A phenylalanine at the end of a helix stands out from the largely helical site on L antigen family member 3, from Flustrina, where the starting nanobody is modelled to sit. Everything said here about structure or binding comes from computation, not experiment.

The target sequence, possibly a single domain of the protein: MSMDLTATSKPLLTANVCIPFFTDKDAEIAYNTLRVDKEPPRGGCVKTLSVEGKNLNISYTATDPKKLRVGINSFMDSLTLVIETIQMFGGSIDT

The starting nanobody: QVQLQESGGGLVQAGGSLRLSCAASGRTSDLDVMGWFRQAPGKEREFVTAIWGASGYTNYADSVKGRFTISRDNAKNTAYLQMNSLKPEDTAVYYCAGVDFSLRGGRKLHKYWGQGTQVTVSS

Here is the predicted structure of the unmutated complex.
Amino acid sequence: MSMDLTATSKPLLTANVCIPFFTDKDAEIAYNTLRVDKEPPRGGCVKTLSVEGKNLNISYTATDPKKLRVGINSFMDSLTLVIETIQMFGGSIDT
Amino acid sequence: QVQLQESGGGLVQAGGSLRLSCAASGRTSDLDVMGWFRQAPGKEREFVTAIWGASGYTNYADSVKGRFTISRDNAKNTAYLQMNSLKPEDTAVYYCAGVDFSLRGGRKLHKYWGQGTQVTVSS
Repeated sequence: MSMDLTATSKPLLTANVCIPFFTDKDAEIAYNTLRVDKEPPRGGCVKTLSVEGKNLNISYTATDPKKLRVGINSFMDSLTLVIETIQMFGGSIDT
Repeated sequence: QVQLQESGGGLVQAGGSLRLSCAASGRTSDLDVMGWFRQAPGKEREFVTAIWGASGYTNYADSVKGRFTISRDNAKNTAYLQMNSLKPEDTAVYYCAGVDFSLRGGRKLHKYWGQGTQVTVSS
């Protein structure tokens, strides 16, 4: 898991998180489940998801570090639920 | 609260086919995953198959791969299990299971189980 905080043209901070799964199919499940995000949007924090092979990639941008941290923590909590469910239904998670 | 109700079980000769249904009802959002488990007498409940609502992705236990097919009608909140080329070893109570995530706020995982339907495969 890696994280990169940078500022952009309108003092935007970014964080990038990479979550490796045991199989590409598990990563695809997580991606499709999490991108349909049942969470209400948070002002000042934008989330972008992508999947490549076994890796789920998340990019956050926000105007202040507290909003960035809250967004990442919320996502990690949601991810934990998805991983538990994948394991229940015969999947494998190696994160 | 979600209720799961299985139907379609019964007695069938080896080599035959059955189709099970699992209807979800209640005051909840769409289930994120629906699947089937089975339990033979004296054995632990085992995973059979699942279908994920968002992706349509399916997976199968090795013992049923190629013979069983799961599908889902999201408009009816109903999952189907087509069981072909049935063997006596498939004899079990088949349970429908479903999971709904509340990813908002509370971060709750809600699991639902049906009451089960008997499938008996005679030789």

Numbering runs sequentially along each chain, not by an antibody scheme. That phenylalanine is the target's Phe89, surrounded by the binder's Val33, Phe37, Phe47, Ala50, Ala97 and Val99. Below, substituted residues are always the binder's, and the residues they touch are the target's.

The first candidate has serine in place of Asp32, a CDR1 residue salt-bridged to Lys38, and aspartate in place of Gly35, which grazes Phe89. The result is a large predicted loss, with no reliable pose. Removing an ion pair or burying a charge beside an aromatic ring could each be responsible.

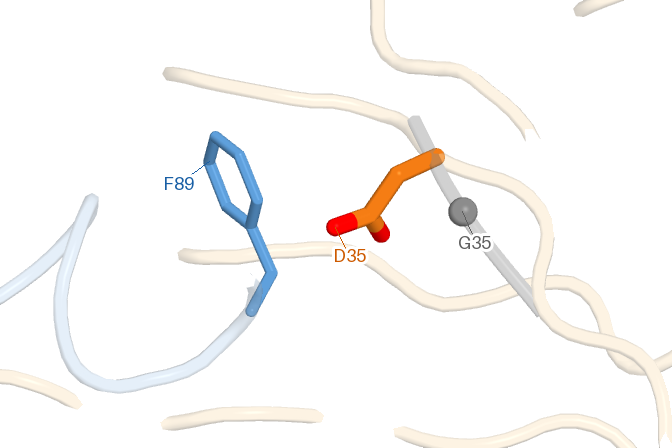
Aspartate in place of Gly35 near Phe89, with the old residue gray, the new one orange and the target blue. Here and below, any dashes link polar atoms that lie close in one sampled model; the text counts only contacts that most of the models share.

In CDR3, phenylalanine goes in place of Leu103, which rests on Ser78, and lysine in place of Arg107, which rests on Asp77. The pair is predicted to strengthen binding and becomes the running best. The ring reaches Thr33, Asp37, Leu81 and Val82 as well, while the lysine adds a salt bridge to Glu39 and hydrogen bonds to Ser74 and Ser78. Broader packing and new polar partners may both contribute.

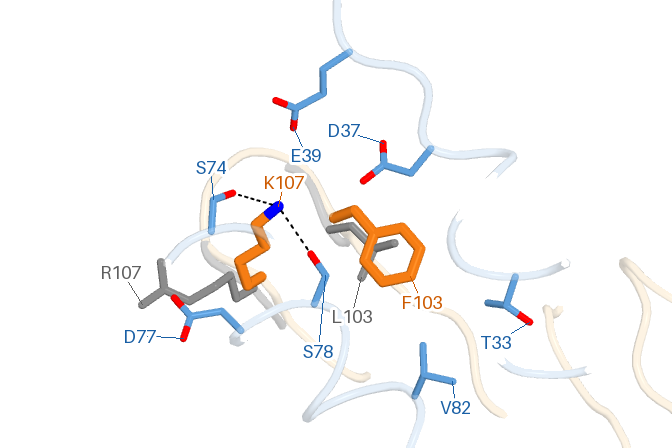
Phenylalanine in place of Leu103 and lysine in place of Arg107, with Thr33, Glu39, Ser74, Ser78 and Val82.

Next come phenylalanine in place of Val33, which touches Phe89, and glutamine in place of the broadly packed Phe103. This is predicted to weaken binding. The glutamine finds no lasting partner, and although the new ring meets Thr85 and Phe89, the pose shifts and the binder's Phe47 and Ala50 leave Phe89. Crowding at 33 and lost packing at 103 are both plausible causes.

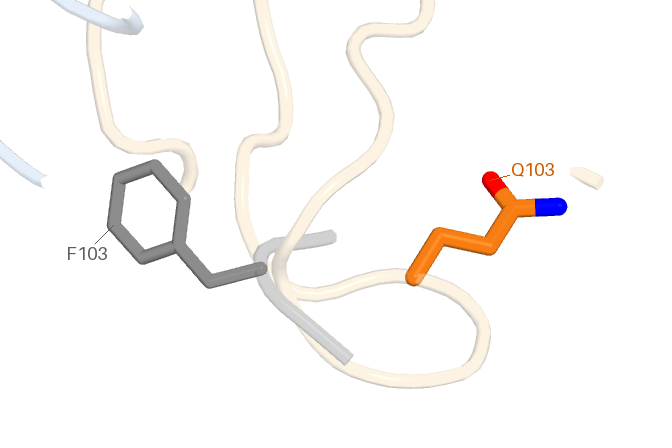
Glutamine in place of Phe103, with the old binder overlaid on the new pose and no target residue near enough to draw.

Tyrosine in place of Phe103 adds only a hydroxyl to the ring lying between Thr33 and Val82. Predicted binding is about unchanged, and phenylalanine stays. The tyrosine gives up that packing and merely brushes Glu39, so the contacts do not explain the even result.

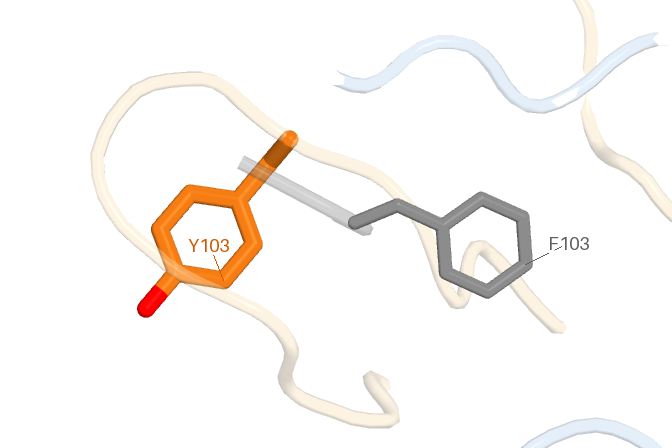
Tyrosine in place of Phe103, with the old binder overlaid on the new pose and no target residue within drawing range.

A CDR2 candidate puts tyrosine in place of Ser55, which touches Asn32, and leucine in place of Tyr57, which lies on Lys25 and Ile29. Neither a gain nor a loss is predicted, so the running best stands. The tyrosine hydrogen-bonds to Thr33 and the leucine covers Glu28, Ile29 and Asn32, perhaps trading one set of contacts for an equivalent one.

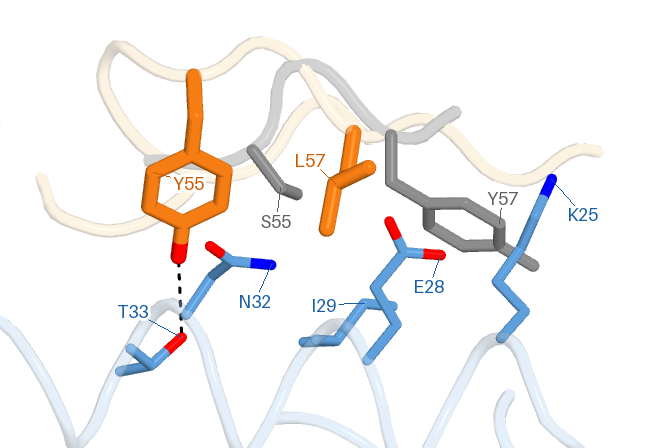
Tyrosine in place of Ser55 and leucine in place of Tyr57, with Lys25, Glu28, Ile29, Asn32 and Thr33.

Serine then goes in place of both Val33, which packs against Phe89, and Gly35, which only grazes it. A large predicted loss follows. Ser35 now meets the ring, but Ser33 hardly does, and the binder's Ala97 loses it. Hydroxyls probably make a poor lining for this nonpolar pocket.

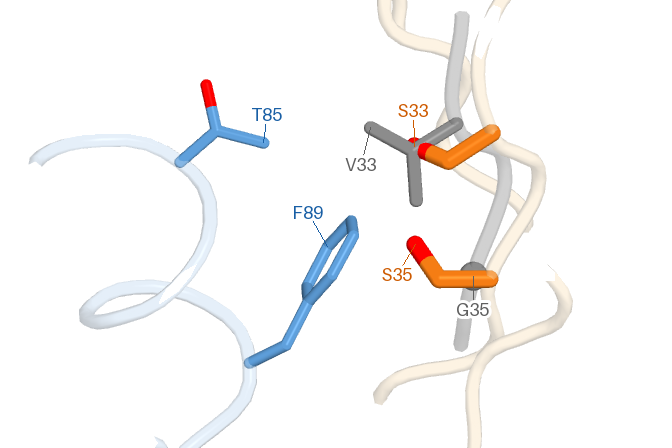
Serines in place of Val33 and Gly35, beside Thr85 and Phe89.

Another candidate has arginine in place of Val33, against Phe89, and histidine in place of Tyr57, against Lys25 and Ile29. It is predicted to diminish binding sharply. Both keep their partners, the arginine adding Thr85 and the histidine Glu28, so lost contacts are not the explanation. A bulky charge beside Phe89 is a likely cost, though it is not tested alone.

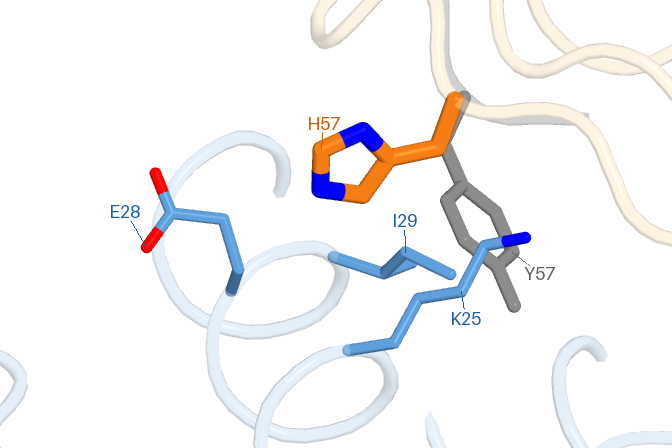
Histidine in place of Tyr57, near Lys25, Glu28 and Ile29.

Asparagine in place of Trp52, which spans Ile29, Thr85 and Ile86, comes with glutamine in place of Ser55, next to Asn32. The predicted loss is large, and the model settles on no dependable pose. A small amide presumably cannot cover the hydrophobic patch as the indole does, although the glutamine may share the blame.

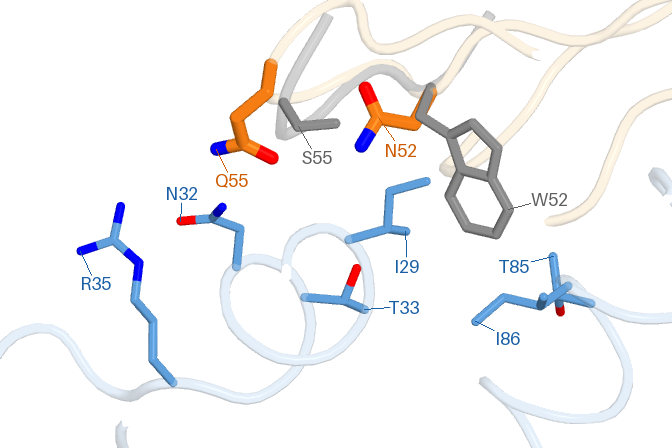
Asparagine in place of Trp52 and glutamine in place of Ser55, with Ile29, Asn32, Thr85 and Ile86.

Methionine goes in place of Lys111, a CDR3 residue that lies on Met88 in the running best. Predicted binding holds level, and the lysine stays. Methionine reaches Phe89 too, but the binder's Trp113 loses Met88 and its Phe103 and Leu109 lose Leu81, which may cancel any benefit.

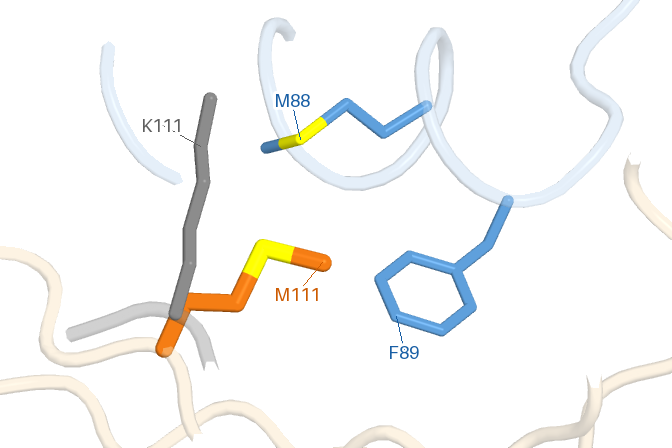
Methionine in place of Lys111, beside Met88 and Phe89.

Isoleucine in place of Lys108 alters a CDR3 residue that only skims Leu81. The prediction hardly moves, and the substitution is dropped. Isoleucine also just skims Leu81, suggesting that the position is too peripheral for hydrophobicity to help.

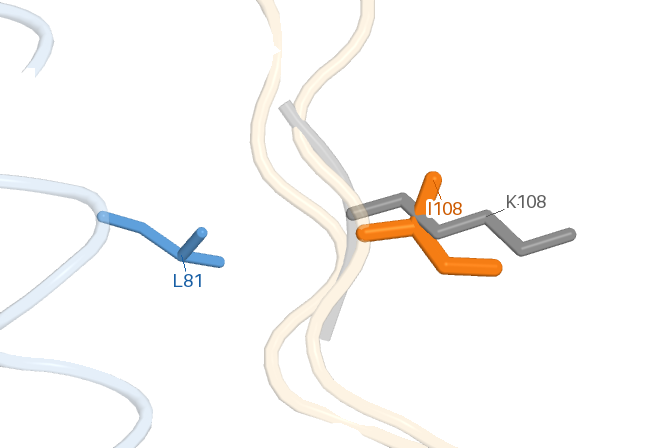
Isoleucine in place of Lys108, near Leu81.

Aspartate in place of Asn59, a CDR2 residue hydrogen-bonded to the Phe89 backbone, is paired with isoleucine in place of Val99, which packs on Thr85 and Phe89 from CDR3. Together they are predicted to weaken binding. The aspartate exchanges its hydrogen bond for a salt bridge to Lys25, and the isoleucine keeps the same partners. The exchange may be a poor one, or the extra carbon may crowd Phe89.

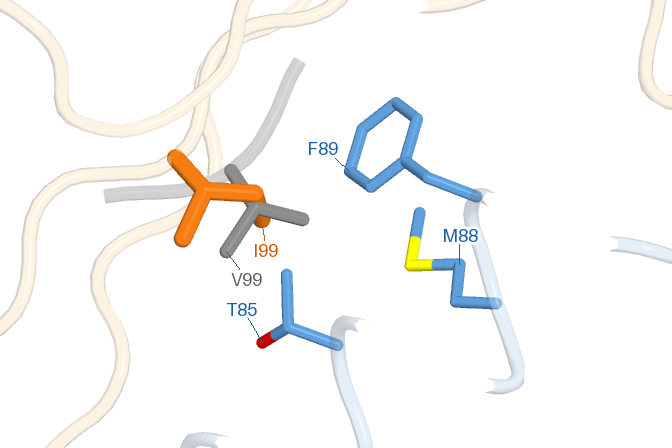
Isoleucine in place of Val99, with Thr85, Met88 and Phe89.

Further along CDR3, isoleucine goes in place of Phe101, which touches Thr33, Leu81, Val82 and Thr85, and asparagine in place of Ser102, which grazes Leu81. This is predicted to boost binding, and both substitutions enter the running best. The isoleucine keeps all but Thr33, and the asparagine remains marginal. The contacts offer no clear reason, though a compact branched side chain may fit the helix better.

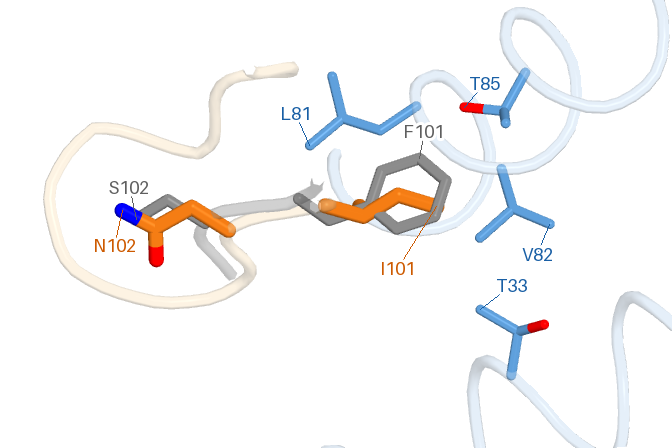
Isoleucine in place of Phe101 and asparagine in place of Ser102, with Thr33, Leu81, Val82 and Thr85.

Glycine in place of Ala97 removes a methyl group that touches Phe89 at the base of CDR3. No real change is predicted, and alanine is retained. The contact fades, so it probably contributes little, unless a regained salt bridge from the binder's Lys107 to Glu39 compensates.

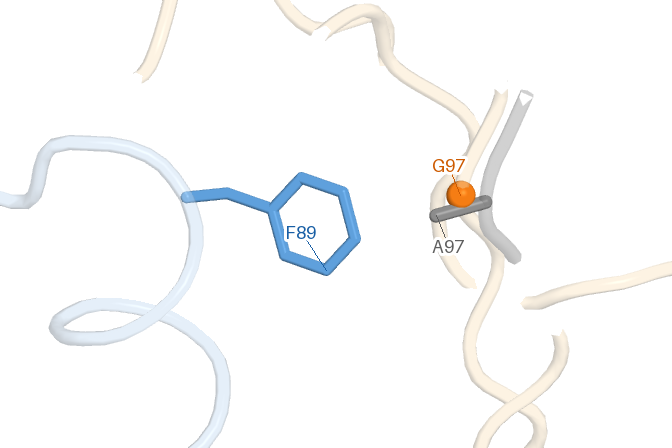
Glycine in place of Ala97, next to Phe89.

In CDR2, glycine in place of Ala54 removes a methyl group that touches Asn32. Predicted binding stays much the same, as does the running best. The glycine makes no persistent contact, suggesting that this one is dispensable.

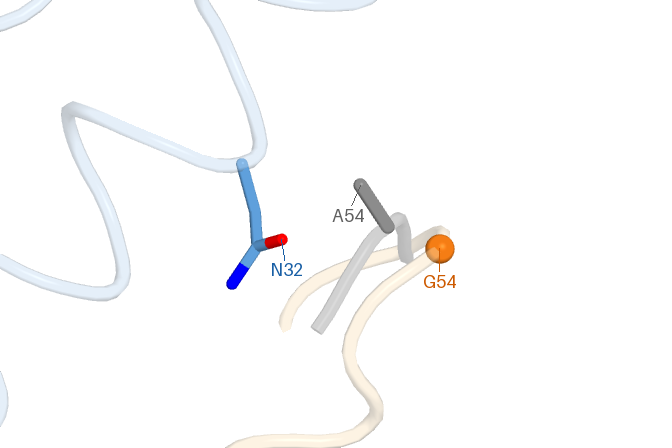
Glycine in place of Ala54, near Asn32.

Threonine goes in place of Ile101, on Leu81, Val82 and Thr85, and histidine in place of Phe103, now on Thr33, Leu34, Asp37, Ser78 and Val82. The outcome is a predicted loss. Threonine lets go of Leu81, and histidine gives up Thr33 and Val82 while hydrogen-bonding to the Val36 backbone. The binder's Lys107 also leaves Ser74 and Asp77. New polar contacts apparently do not repay the lost packing.

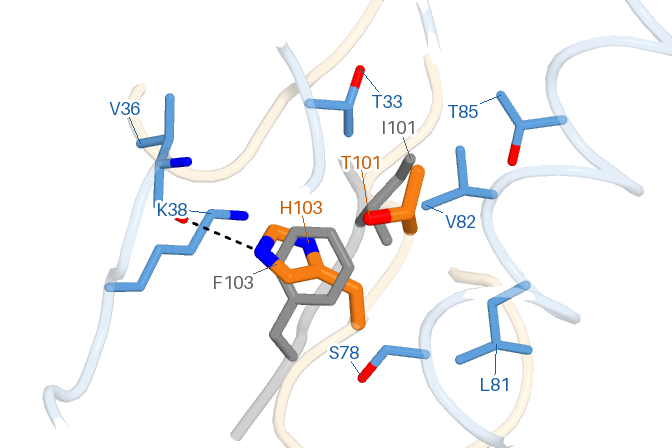
Threonine in place of Ile101 and histidine in place of Phe103, with Thr33, Val36, Ser78, Leu81, Val82 and Thr85.

Serine in place of Tyr57, currently on Glu28 and Ile29, accompanies proline in place of Ile101, on Leu81, Val82 and Thr85. The combination is predicted to diminish binding. Serine scarcely reaches the target, proline keeps only Leu81, and the binder's Lys107 loses its hydrogen bonds to Ser74 and Ser78. Both replacements cover less surface, and proline may also distort the loop.

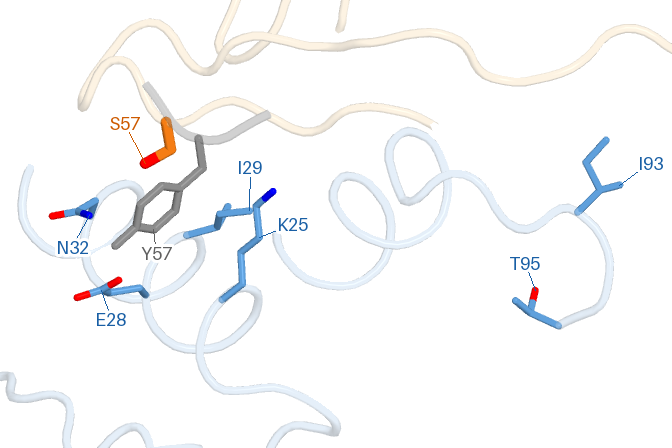
Serine in place of Tyr57, with Lys25, Glu28, Ile29 and Asn32.

Isoleucine in place of Tyr57 changes that same neighbor of Glu28 and Ile29 on its own. It brings a predicted gain and becomes the running best. Isoleucine keeps both partners and adds Lys25. Histidine touches the same residues in a candidate that fares badly, and leucine appears in an even one, so the branched nonpolar shape may matter, though their accompanying substitutions blur the comparison.

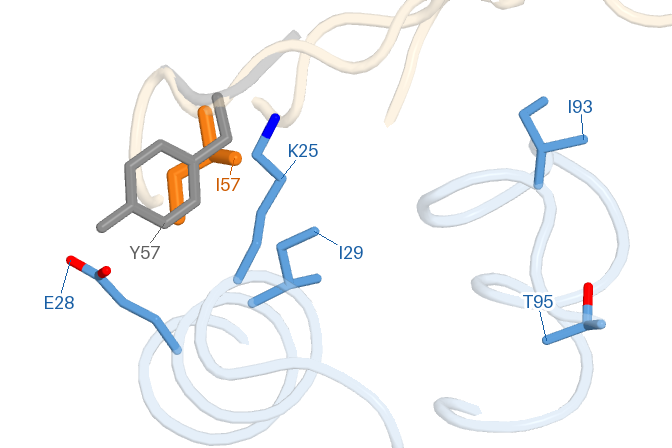
Isoleucine in place of Tyr57, with Lys25, Glu28 and Ile29.

This last candidate is the overall best, a large predicted gain over the start with a confidently modelled interface. It carries forward Ile57, Ile101, Asn102, Phe103 and Lys107.

Its sequence: QVQLQESGGGLVQAGGSLRLSCAASGRTSDLDVMGWFRQAPGKEREFVTAIWGASGITNYADSVKGRFTISRDNAKNTAYLQMNSLKPEDTAVYYCAGVDINFRGGKKLHKYWGQGTQVTVSS

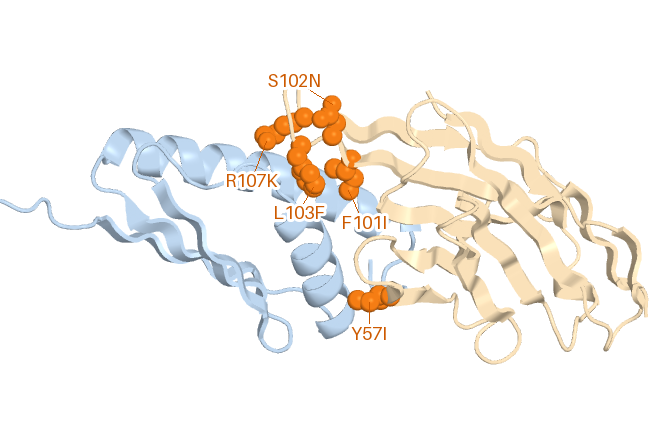
The final complex, with the target pale blue, the binder pale orange and the side chains that differ from the start as orange spheres.

For this target, the predictions favor a close nonpolar pocket around its Phe89 and Met88, built from the binder's Val33, Phe37, Phe47, Ala50, Val99 and Trp113. They favor keeping tryptophan at 52 over the target's Ile29, Thr85 and Ile86, with isoleucine at 57 on its Lys25, Glu28 and Ile29. In CDR3 they favor isoleucine at 101 against the target's Leu81, Val82 and Thr85, an aromatic ring at 103 (phenylalanine packs toward its Thr33 and Leu34), and lysine at 107 near its Ser74, Asp77 and Ser78. Binder positions 54, 97, 108 and 111 tolerate the changes tried. The things to avoid, though seen only in paired substitutions, are polar, charged or bulky side chains at 33, polar ones at 35, aspartate at 59, and small or polar replacements for the packing residues at 52, 57, 101 and 103.